# Nanobody design against a bacterial two-component system response regulatory protein

Target sequence: MKILFIEDHPLKQAQINKFVVENFSDCQIESKNSYISGLKELIKNHSNYDVLLLDISMPNYDISSEDSGGDWMPLAGKNILKEMYLRDIPTKAIVVTMHGSFDDGTKITELDSELKKEFSDNYIGYVFYSQLNEDWKDKICQLLKTFEK

Starting nanobody, numbered sequentially along the chain: DVQLVESGGGLVQAGGSLRLSCAASGFTISDYRMYWGRQAPGKGREWVSGIKGDGDKKAYASSVKGRFTISRDNAKNTLYLQMNNLKPEDTALYYCVKDGDSLDTEELFVGEPYYWGQGTQVTVSS

Here is the predicted structure of the unmutated complex.
């Protein structure tokens, strides 16, 4: 099983990488730390991956374009799914988020319903990650199990 | 040179409609995904809508879905955004955006990932 993980939070990325590699034999994870590097990898190499792990919680805090008028700011993970749709990239995607709600007041459950309707060919479900508990471990195993050989 | 010239902005009452146009030059619009972005005062640039080169797929931000319609006229090299049922929250500088050449290359930091026009102002009064 080969996973692409688009995530810029170092501790979250490291913890998830460690857990997945320890619990799935012959699993390989490639990580990208930005919207653009993640999107370029998908455009070039999506056929090499069984599943995408995608963070949607980062754009309002991390993106500062000082020179060129920049990249998109809000909800980079949702924009990745929109780009995949517009580019006919069929890779299956699991959302991994630290947030139960977002800046516009949207709850994760409302987002889940929206993504299931809008991106039904790609989106499988979400994992709520927290450093305060281990509930995400069971959920990520449940969702990744379908991509095991 | 790639040029993107937006027009059709203005002042409109809440509930009203506007149609934005983007005249593209220096490239053939049908070869590229095209987008509308916006920037509200004091906020970052927001992805609003995107359309595939042939127009067969369209995507929208949740905040505008059902109210805004992206379209293209490839023969005129022009992109459109029909905005209906406008709200004060839609007040922003609206940008025409071209898919960037650097997304098709392995070289990071070479060229723009997206090309942005100068923008057209939309102001929605309550």
């Amino acid at each position: 099983m080969k996973i692409l993980f688009i995530e810029d939070h170092p501790l979250k990325q490291a913890q998830i990488n460690k857990f997945v590699v320890e619990n799935f034999s012959d699993c390989q994870i490639e990580s990208k730390n930005s919207y653009i590097s993640g999107l370029k990898e998908l455009i070039k190499n999506h056929s090499n991956y069984d599943v995408l792990l995608l963070d949607i919680s980062m754009p309002n805090y991390d993106i500062s374009s000082e020179d060129s008028g920049g990249d998109w700011m809000p909800l980079a993970g949702k924009n990745i799914l929109k780009e995949m749709y517009l580019r006919d990239i069929p890779t299956k995607a699991i959302v991994v988020t630290m947030h139960g709600s977002f800046d516009d007041g949207t709850k994760i459950t409302e987002l889940d319903s929206e993504l299931k309707k809008e991106f039904s060919d790609n989106y499988i479900g979400y994992v709520f990650y927290s450093q305060l508990n281990e509930d995400w471990k069971d959920k990520i195993c449940q969702l990744l199990k379908t991509f095991e050989k | 040179d790639v040029q993107l010239v937006e027009s059709g902005g203005g002042l409109v009452q809440a509930g009203g409609s506007l149609r934005l146009s983007c005249a593209a030059s220096g490239f053939t619009i049908s070869d590229y995904r095209m987008y509308w972005g916006r920037q509200a005062p004091g906020k970052g640039r927001e992805w609003v809508s995107g359309i595939k080169g042939d127009g067969d797929k369209k995507a929208y931000a949740s905040s505008v879905k059902g109210r805004f319609t992206i379209s293209r006229d490839n023969a005129k090299n022009t992109l459109y955004l029909q905005m209906n049922n406008l709200k004060p929250e839609d007040t922003a500088l609206y940008y025409c955006v071209k898919d960037g050449d650097s997304l098709d290359t392995e070289e990071l930091f070479v060229g723009e990932p997206y090309y942005w026009g100068q923008g057209t102002q939309v102001t929605v009064s309550s």

All structures and binding changes here are computed predictions, not measurements.

## Candidate 1

Lys57→Tyr/Asp99→Lys is made on the starting nanobody, the first template (the best design so far). In CDR2, Lys57 pairs with target Asp88, lies against Tyr85 and hydrogen-bonds to its backbone. In CDR3, Asp99 pairs with target Arg87.

Once these replacements are made, the predicted interaction is severely undermined. The binder cannot be placed reliably, plausibly because both salt bridges are removed and Lys99 would face a like charge.

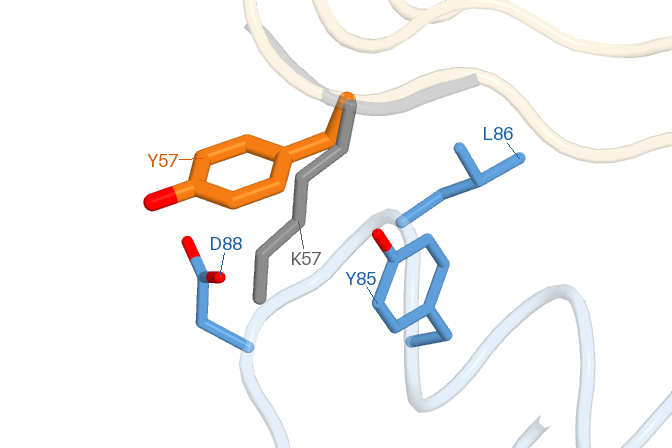
Lys57→Tyr is overlaid on the template's pose, with the old side chain gray, the new one orange, and target Tyr85, Leu86 and Asp88 blue. The close-ups each come from a single predicted structure, whose polar contacts are dashed; the text follows the consensus of the predictions, so the two can differ.

## Candidate 2

In Gly50→Ala/Ile51→Gln/Tyr114→Glu, the two original CDR2 residues only graze target Leu86. CDR3's Tyr114 hydrogen-bonds to target Tyr35 and Glu83 and rests against the former.

The predicted change in binding is a large decrease. Ala50 still grazes target Leu86, but Gln51 and Glu114 have no lasting partners, the binder shifts, and its Ser62 loses a hydrogen bond to target Glu114. Trading an aromatic ring for an acid near target Glu83 is a likely contributor.

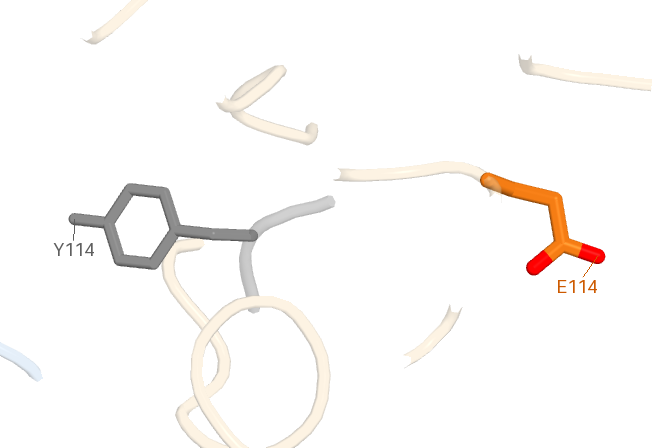
Tyr114→Glu is shown with the template overlaid on the new pose and no target residue near enough to draw.

## Candidate 3

Gly50→Arg/Ile51→Val/Lys52→Val changes the two CDR2 residues that brush target Leu86, along with Lys52, which forms a salt bridge to target Asp88.

Introduced into the template, the set produces a large loss in predicted binding. No dependable pose emerges. Valine cannot keep the salt bridge, and arginine may be too bulky for the space around Gly50.

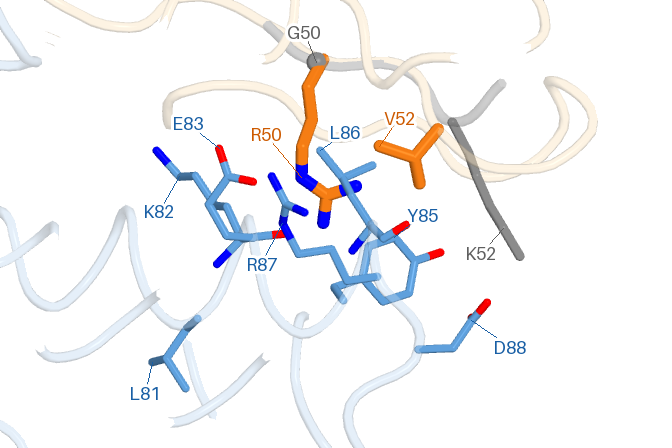
Gly50→Arg/Lys52→Val is overlaid on the template's pose beside target Lys82, Glu83, Leu86 and Asp88.

## Candidate 4

Arg33→Phe/Lys57→Gln/Ala59→Pro spans CDR1 and CDR2. Arg33 lies against target Leu86 and the like-charged Arg87, Lys57 engages target Tyr85 and Asp88, and Ala59 sits on target Lys82 and Leu86.

The model says these replacements greatly weaken the interface, and it leaves the new contacts uncertain. Any relief of repulsion at position 33 may be outweighed by losing the Lys57 salt bridge or by proline straining the backbone.

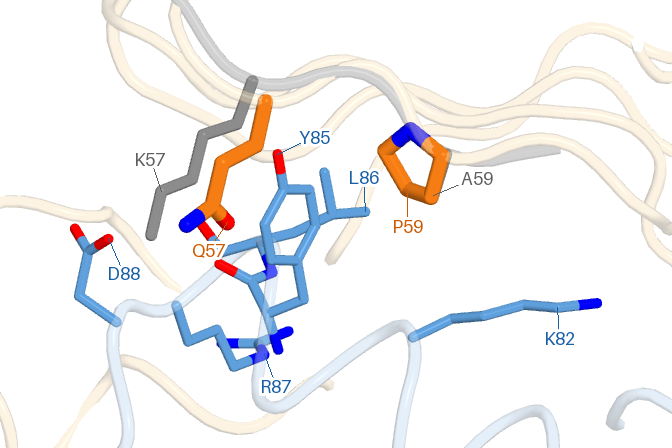
Lys57→Gln/Ala59→Pro is superposed on the template's pose near target Lys82, Tyr85, Leu86 and Asp88.

## Candidate 5

Glu112→Asp/Pro113→Leu alters CDR3, where Glu112 has no stable partner and Pro113 rests on target Ile36.

Compared with the template, this variant is predicted to bind tighter, and it becomes the new template. Asp112 forms a salt bridge with target Lys40, while Leu113 covers Ile36, Leu39 and Lys40 on the target helix. Charge pairing and broader hydrophobic packing could each explain the gain.

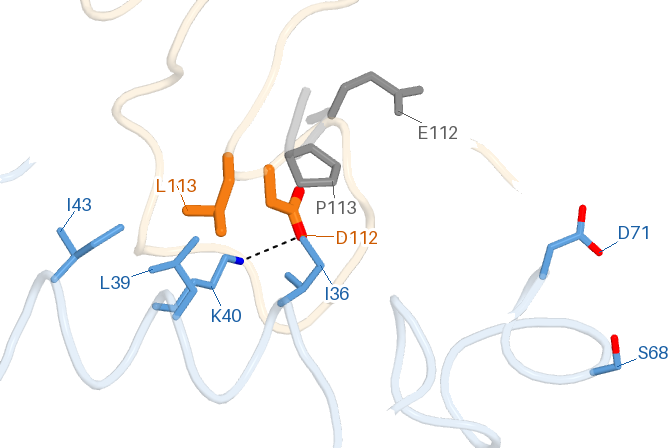
Glu112→Asp/Pro113→Leu appears with target Ile36, Leu39, Lys40 and Ile43.

## Candidate 6

The replacements are Tyr35→Asn/Lys57→Leu/Thr105→Gln. The binder's Tyr35, in CDR1, hydrogen-bonds to target Glu83 and Arg87, and Lys57 holds target Tyr85 and Asp88. Thr105, in CDR3, makes no consistent contact.

With all three in place, the modelled interaction is badly undermined, and the binding geometry is unresolved. Asparagine is probably too short to reach the tyrosine's partners, and leucine offers target Asp88 no countercharge.

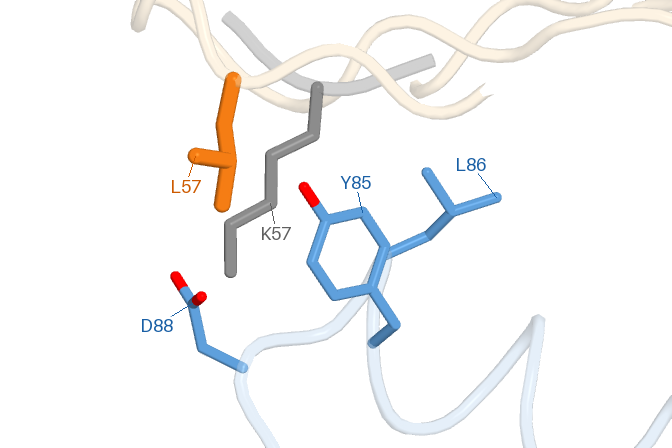
Lys57→Leu is shown beside target Tyr85, Leu86 and Asp88.

## Candidate 7

Gly50→Ser/Tyr114→Glu affects the glycine that skims target Leu86 and the tyrosine that hydrogen-bonds to target Tyr35 and Glu83. In this template, the Tyr114 ring leans on target Ile36.

The computed change in binding is a steep decrease, with no trustworthy placement of the binder. Glutamate may be repelled by target Glu83, but as in candidate 2, position 50 also gains a side chain, so the effects cannot be separated.

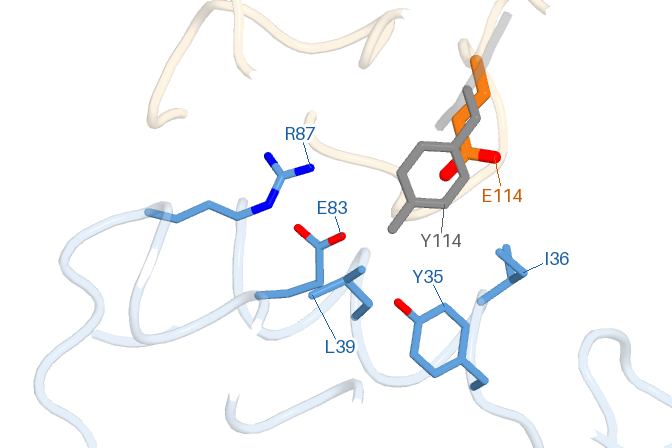
Tyr114→Glu is overlaid on the template's pose among target Tyr35, Ile36, Leu39, Glu83 and Arg87.

## Candidate 8

Glu107→His/Leu108→Ile/Phe109→Thr rewrites the middle of CDR3. Target Lys40 hydrogen-bonds to the Glu107 backbone and supports Leu108, while Phe109 touches target Glu66.

Introduced into the template, these replacements produce about no net change in predicted binding and are not kept. Ile108 stays against target Lys40, Thr109 just brushes it, and His107 has no regular partner. The lost contacts appear to contribute little.

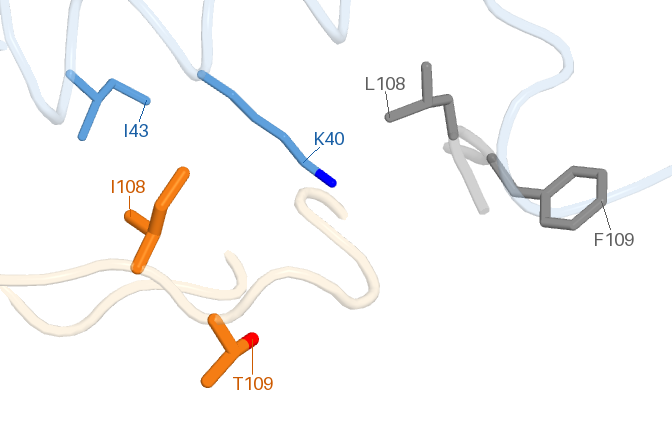
Leu108→Ile/Phe109→Thr is shown near target Lys40 and Ile43, with the template overlaid on the new pose.

## Candidate 9

Leu108→Phe/Phe109→Tyr enlarges the CDR3 residues that touch target Lys40 and Glu66, respectively.

The model says the interface is about as strong as before, so the template stays. Phe108 keeps the contact with target Lys40, which Tyr109 only grazes, and framework Trp47 and Trp116 gain packing against target Trp72. These contacts do not explain the unchanged result, though gains and losses may cancel.

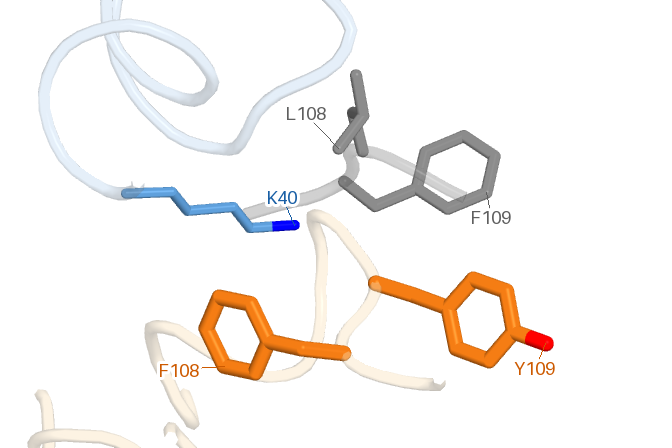
Leu108→Phe/Phe109→Tyr appears by target Lys40, with the template superposed on the new pose.

## Candidate 10

Phe109→Lys/Val110→Thr puts polar side chains where CDR3 rests on target Glu66 and Tyr61.

Variant and template are expected to bind about equally, and the template is retained. Lys109 lightly touches target Lys40. Thr110 hydrogen-bonds to target Ser68 and nestles against it and Asp71, apparently exchanging one modest loop contact for another.

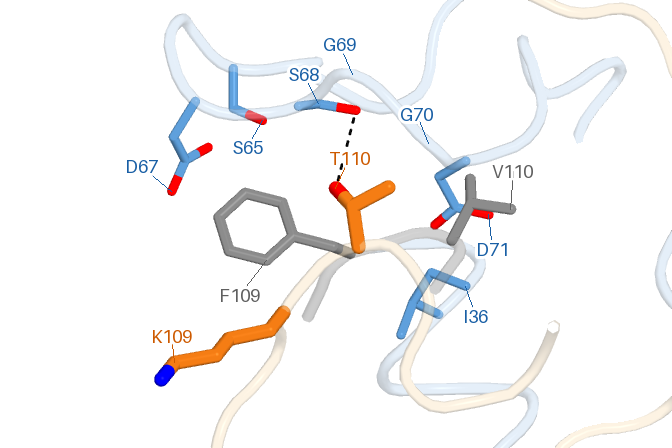
Phe109→Lys/Val110→Thr is shown with target Ile36, Ser68 and Asp71.

## Candidate 11

Lys57→Arg/Phe109→Met/Val110→Asp changes the CDR2 partner of target Tyr85 and Asp88, plus the CDR3 residues touching target Glu66 and Tyr61.

Once these replacements are made, the predicted interaction is roughly preserved, and the template stands. Arg57 reproduces the lysine's salt bridge, packing and hydrogen bond, suggesting that either long, positive side chain serves. Met109 and Asp110 make no persistent contact, further evidence that these positions are peripheral.

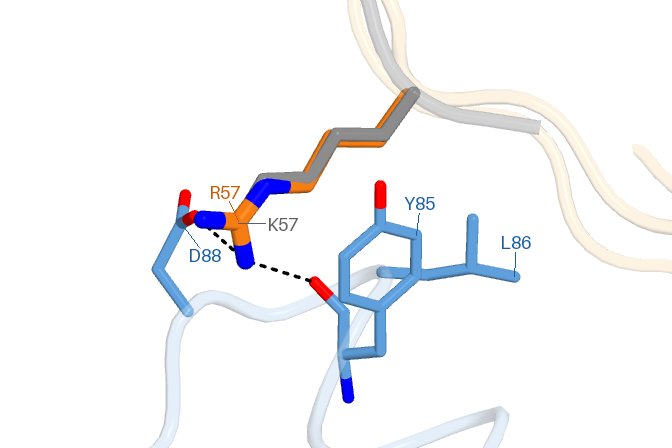
Lys57→Arg appears beside target Tyr85, Leu86 and Asp88.

## Candidate 12

Asp99→Glu/Leu113→Val lengthens the acid paired with target Arg87 and shortens the side chain covering target Ile36, Leu39 and Lys40.

Introduced into the template, the pair leaves computed binding about level and is not carried forward. Glu99 keeps the salt bridge and lies along target Arg87, while Val113 retains the leucine's partners. Binder Arg33 gains a hydrogen bond to the target Leu86 backbone, and binder Tyr114 settles against target Glu83. Chemical character seems to matter more here than exact length.

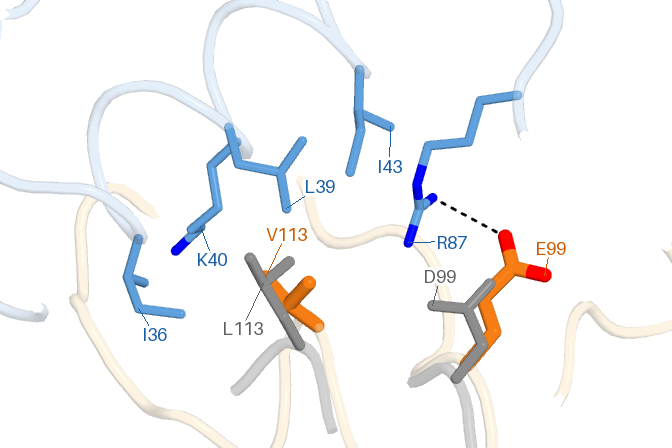
Asp99→Glu/Leu113→Val is shown with target Ile36, Leu39, Lys40 and Arg87.

## Candidate 13

Asp31→Asn/Asp101→Val/Gly111→Asp replaces one CDR1 and two CDR3 residues, none in sustained contact with the target.

The model says this set strengthens the interface, and it becomes the template. The binder shifts, Val101 meets target Ile43, and the Asp111 backbone hydrogen-bonds to target Lys40. Binder Arg33 gains a hydrogen bond to the target Leu86 backbone, while Asn31 remains unengaged. Valine plausibly suits the hydrophobic helix face better than aspartate, although its contribution is not isolated.

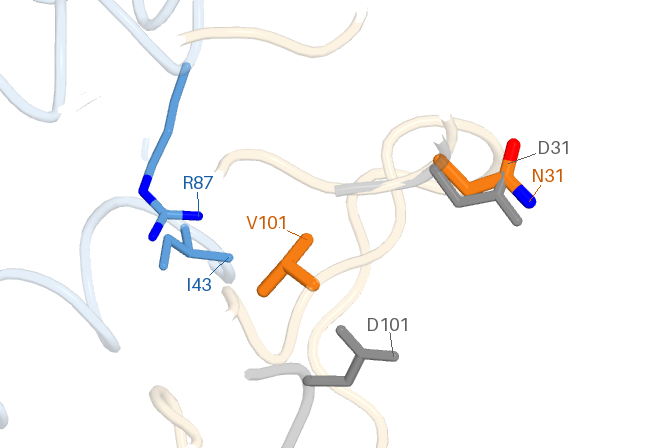
Asp31→Asn/Asp101→Val appears with target Ile43 and Arg87.

## Candidate 14

Asp99→Leu/Leu113→Gly/Tyr114→Phe falls within CDR3. Asp99 pairs with target Arg87, and Leu113 now sits on target Leu39 and Ile43. Tyr114 hydrogen-bonds to target Tyr35, Trp72 and Glu83 and lies against Ile36 and Trp72.

Against the template, this variant is predicted to bind far more weakly, and no reliable pose is found. It removes a charge, a hydrophobic side chain and a hydroxyl together, any of which could matter.

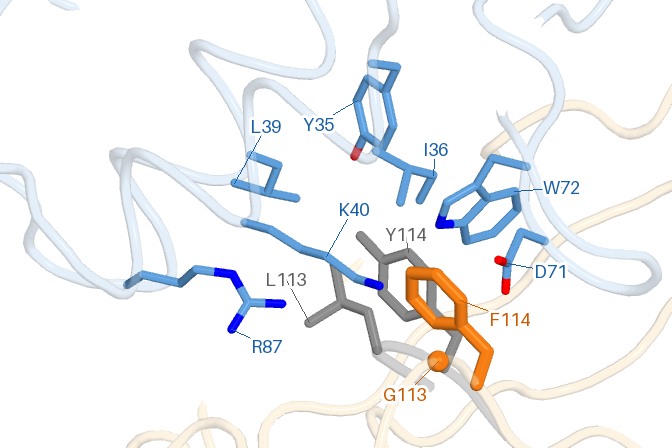
Leu113→Gly/Tyr114→Phe is overlaid on the template's pose near target Tyr35, Ile36, Leu39 and Trp72.

## Candidate 15

Lys57→Val/Val101→Gln changes the lysine engaging target Tyr85 and Asp88 and the valine resting on target Ile43.

Once both are made, the predicted interaction is weakened. Val57 still touches target Tyr85 but lacks the hydrogen bond and salt bridge. Gln101 hydrogen-bonds to target Arg87, and both it and Leu113 lose contact with target Ile43. The new bond apparently cannot offset these losses.

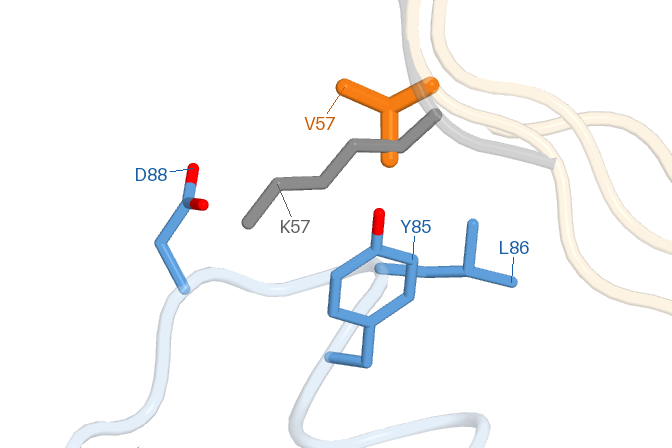
Lys57→Val is shown beside target Tyr85, Leu86 and Asp88.

## Final design

Candidate 13 is the best overall and is predicted to bind far better than the start, with a confidently modelled interface. It carries Asp31→Asn/Asp101→Val/Gly111→Asp/Glu112→Asp/Pro113→Leu.

Final sequence: DVQLVESGGGLVQAGGSLRLSCAASGFTISNYRMYWGRQAPGKGREWVSGIKGDGDKKAYASSVKGRFTISRDNAKNTLYLQMNNLKPEDTALYYCVKDGVSLDTEELFVDDLYYWGQGTQVTVSS

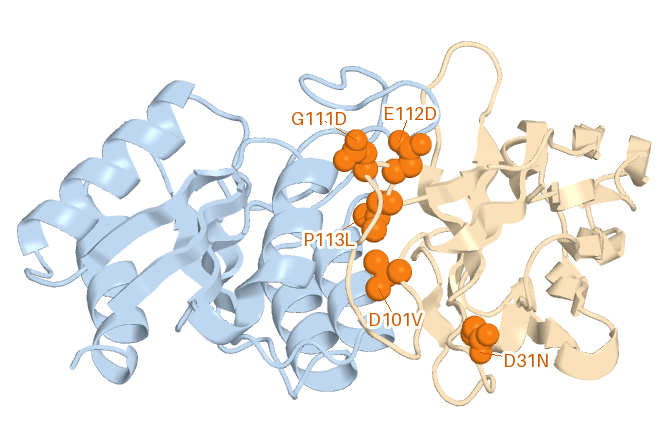
The final complex shows the target in pale blue, the binder in pale orange, and side chains that differ from the start as orange spheres.

## What this target wants from a binder

Every candidate combines replacements, so preferences at single positions are inferred. The predictions favor complementary charges around target Arg87 and Asp88: Asp or Glu at binder position 99, Lys or Arg at 57, and Lys at 52. They also favor keeping binder Tyr35 and Tyr114, which hydrogen-bond to target Glu83. Framework Trp47 and Trp116 lie against target Trp72, though neither is varied.

The predicted gains come with CDR3 contacts along the target helix from Ile36 to Ile43. That surface appears to suit Val at binder position 101 and Leu or Val at 113, with Asp111 and Asp112 accompanying the improvements. Binder positions 107 to 110 tolerate varied chemistry without a clear benefit.

The predictions disfavor combinations that neutralize binder positions 52, 57 or 99, reverse the charge at 99, or replace Tyr35 or Tyr114. A side chain at 50, proline at 59 and glycine at 113 also warrant caution, since each appears only in candidates with large predicted losses.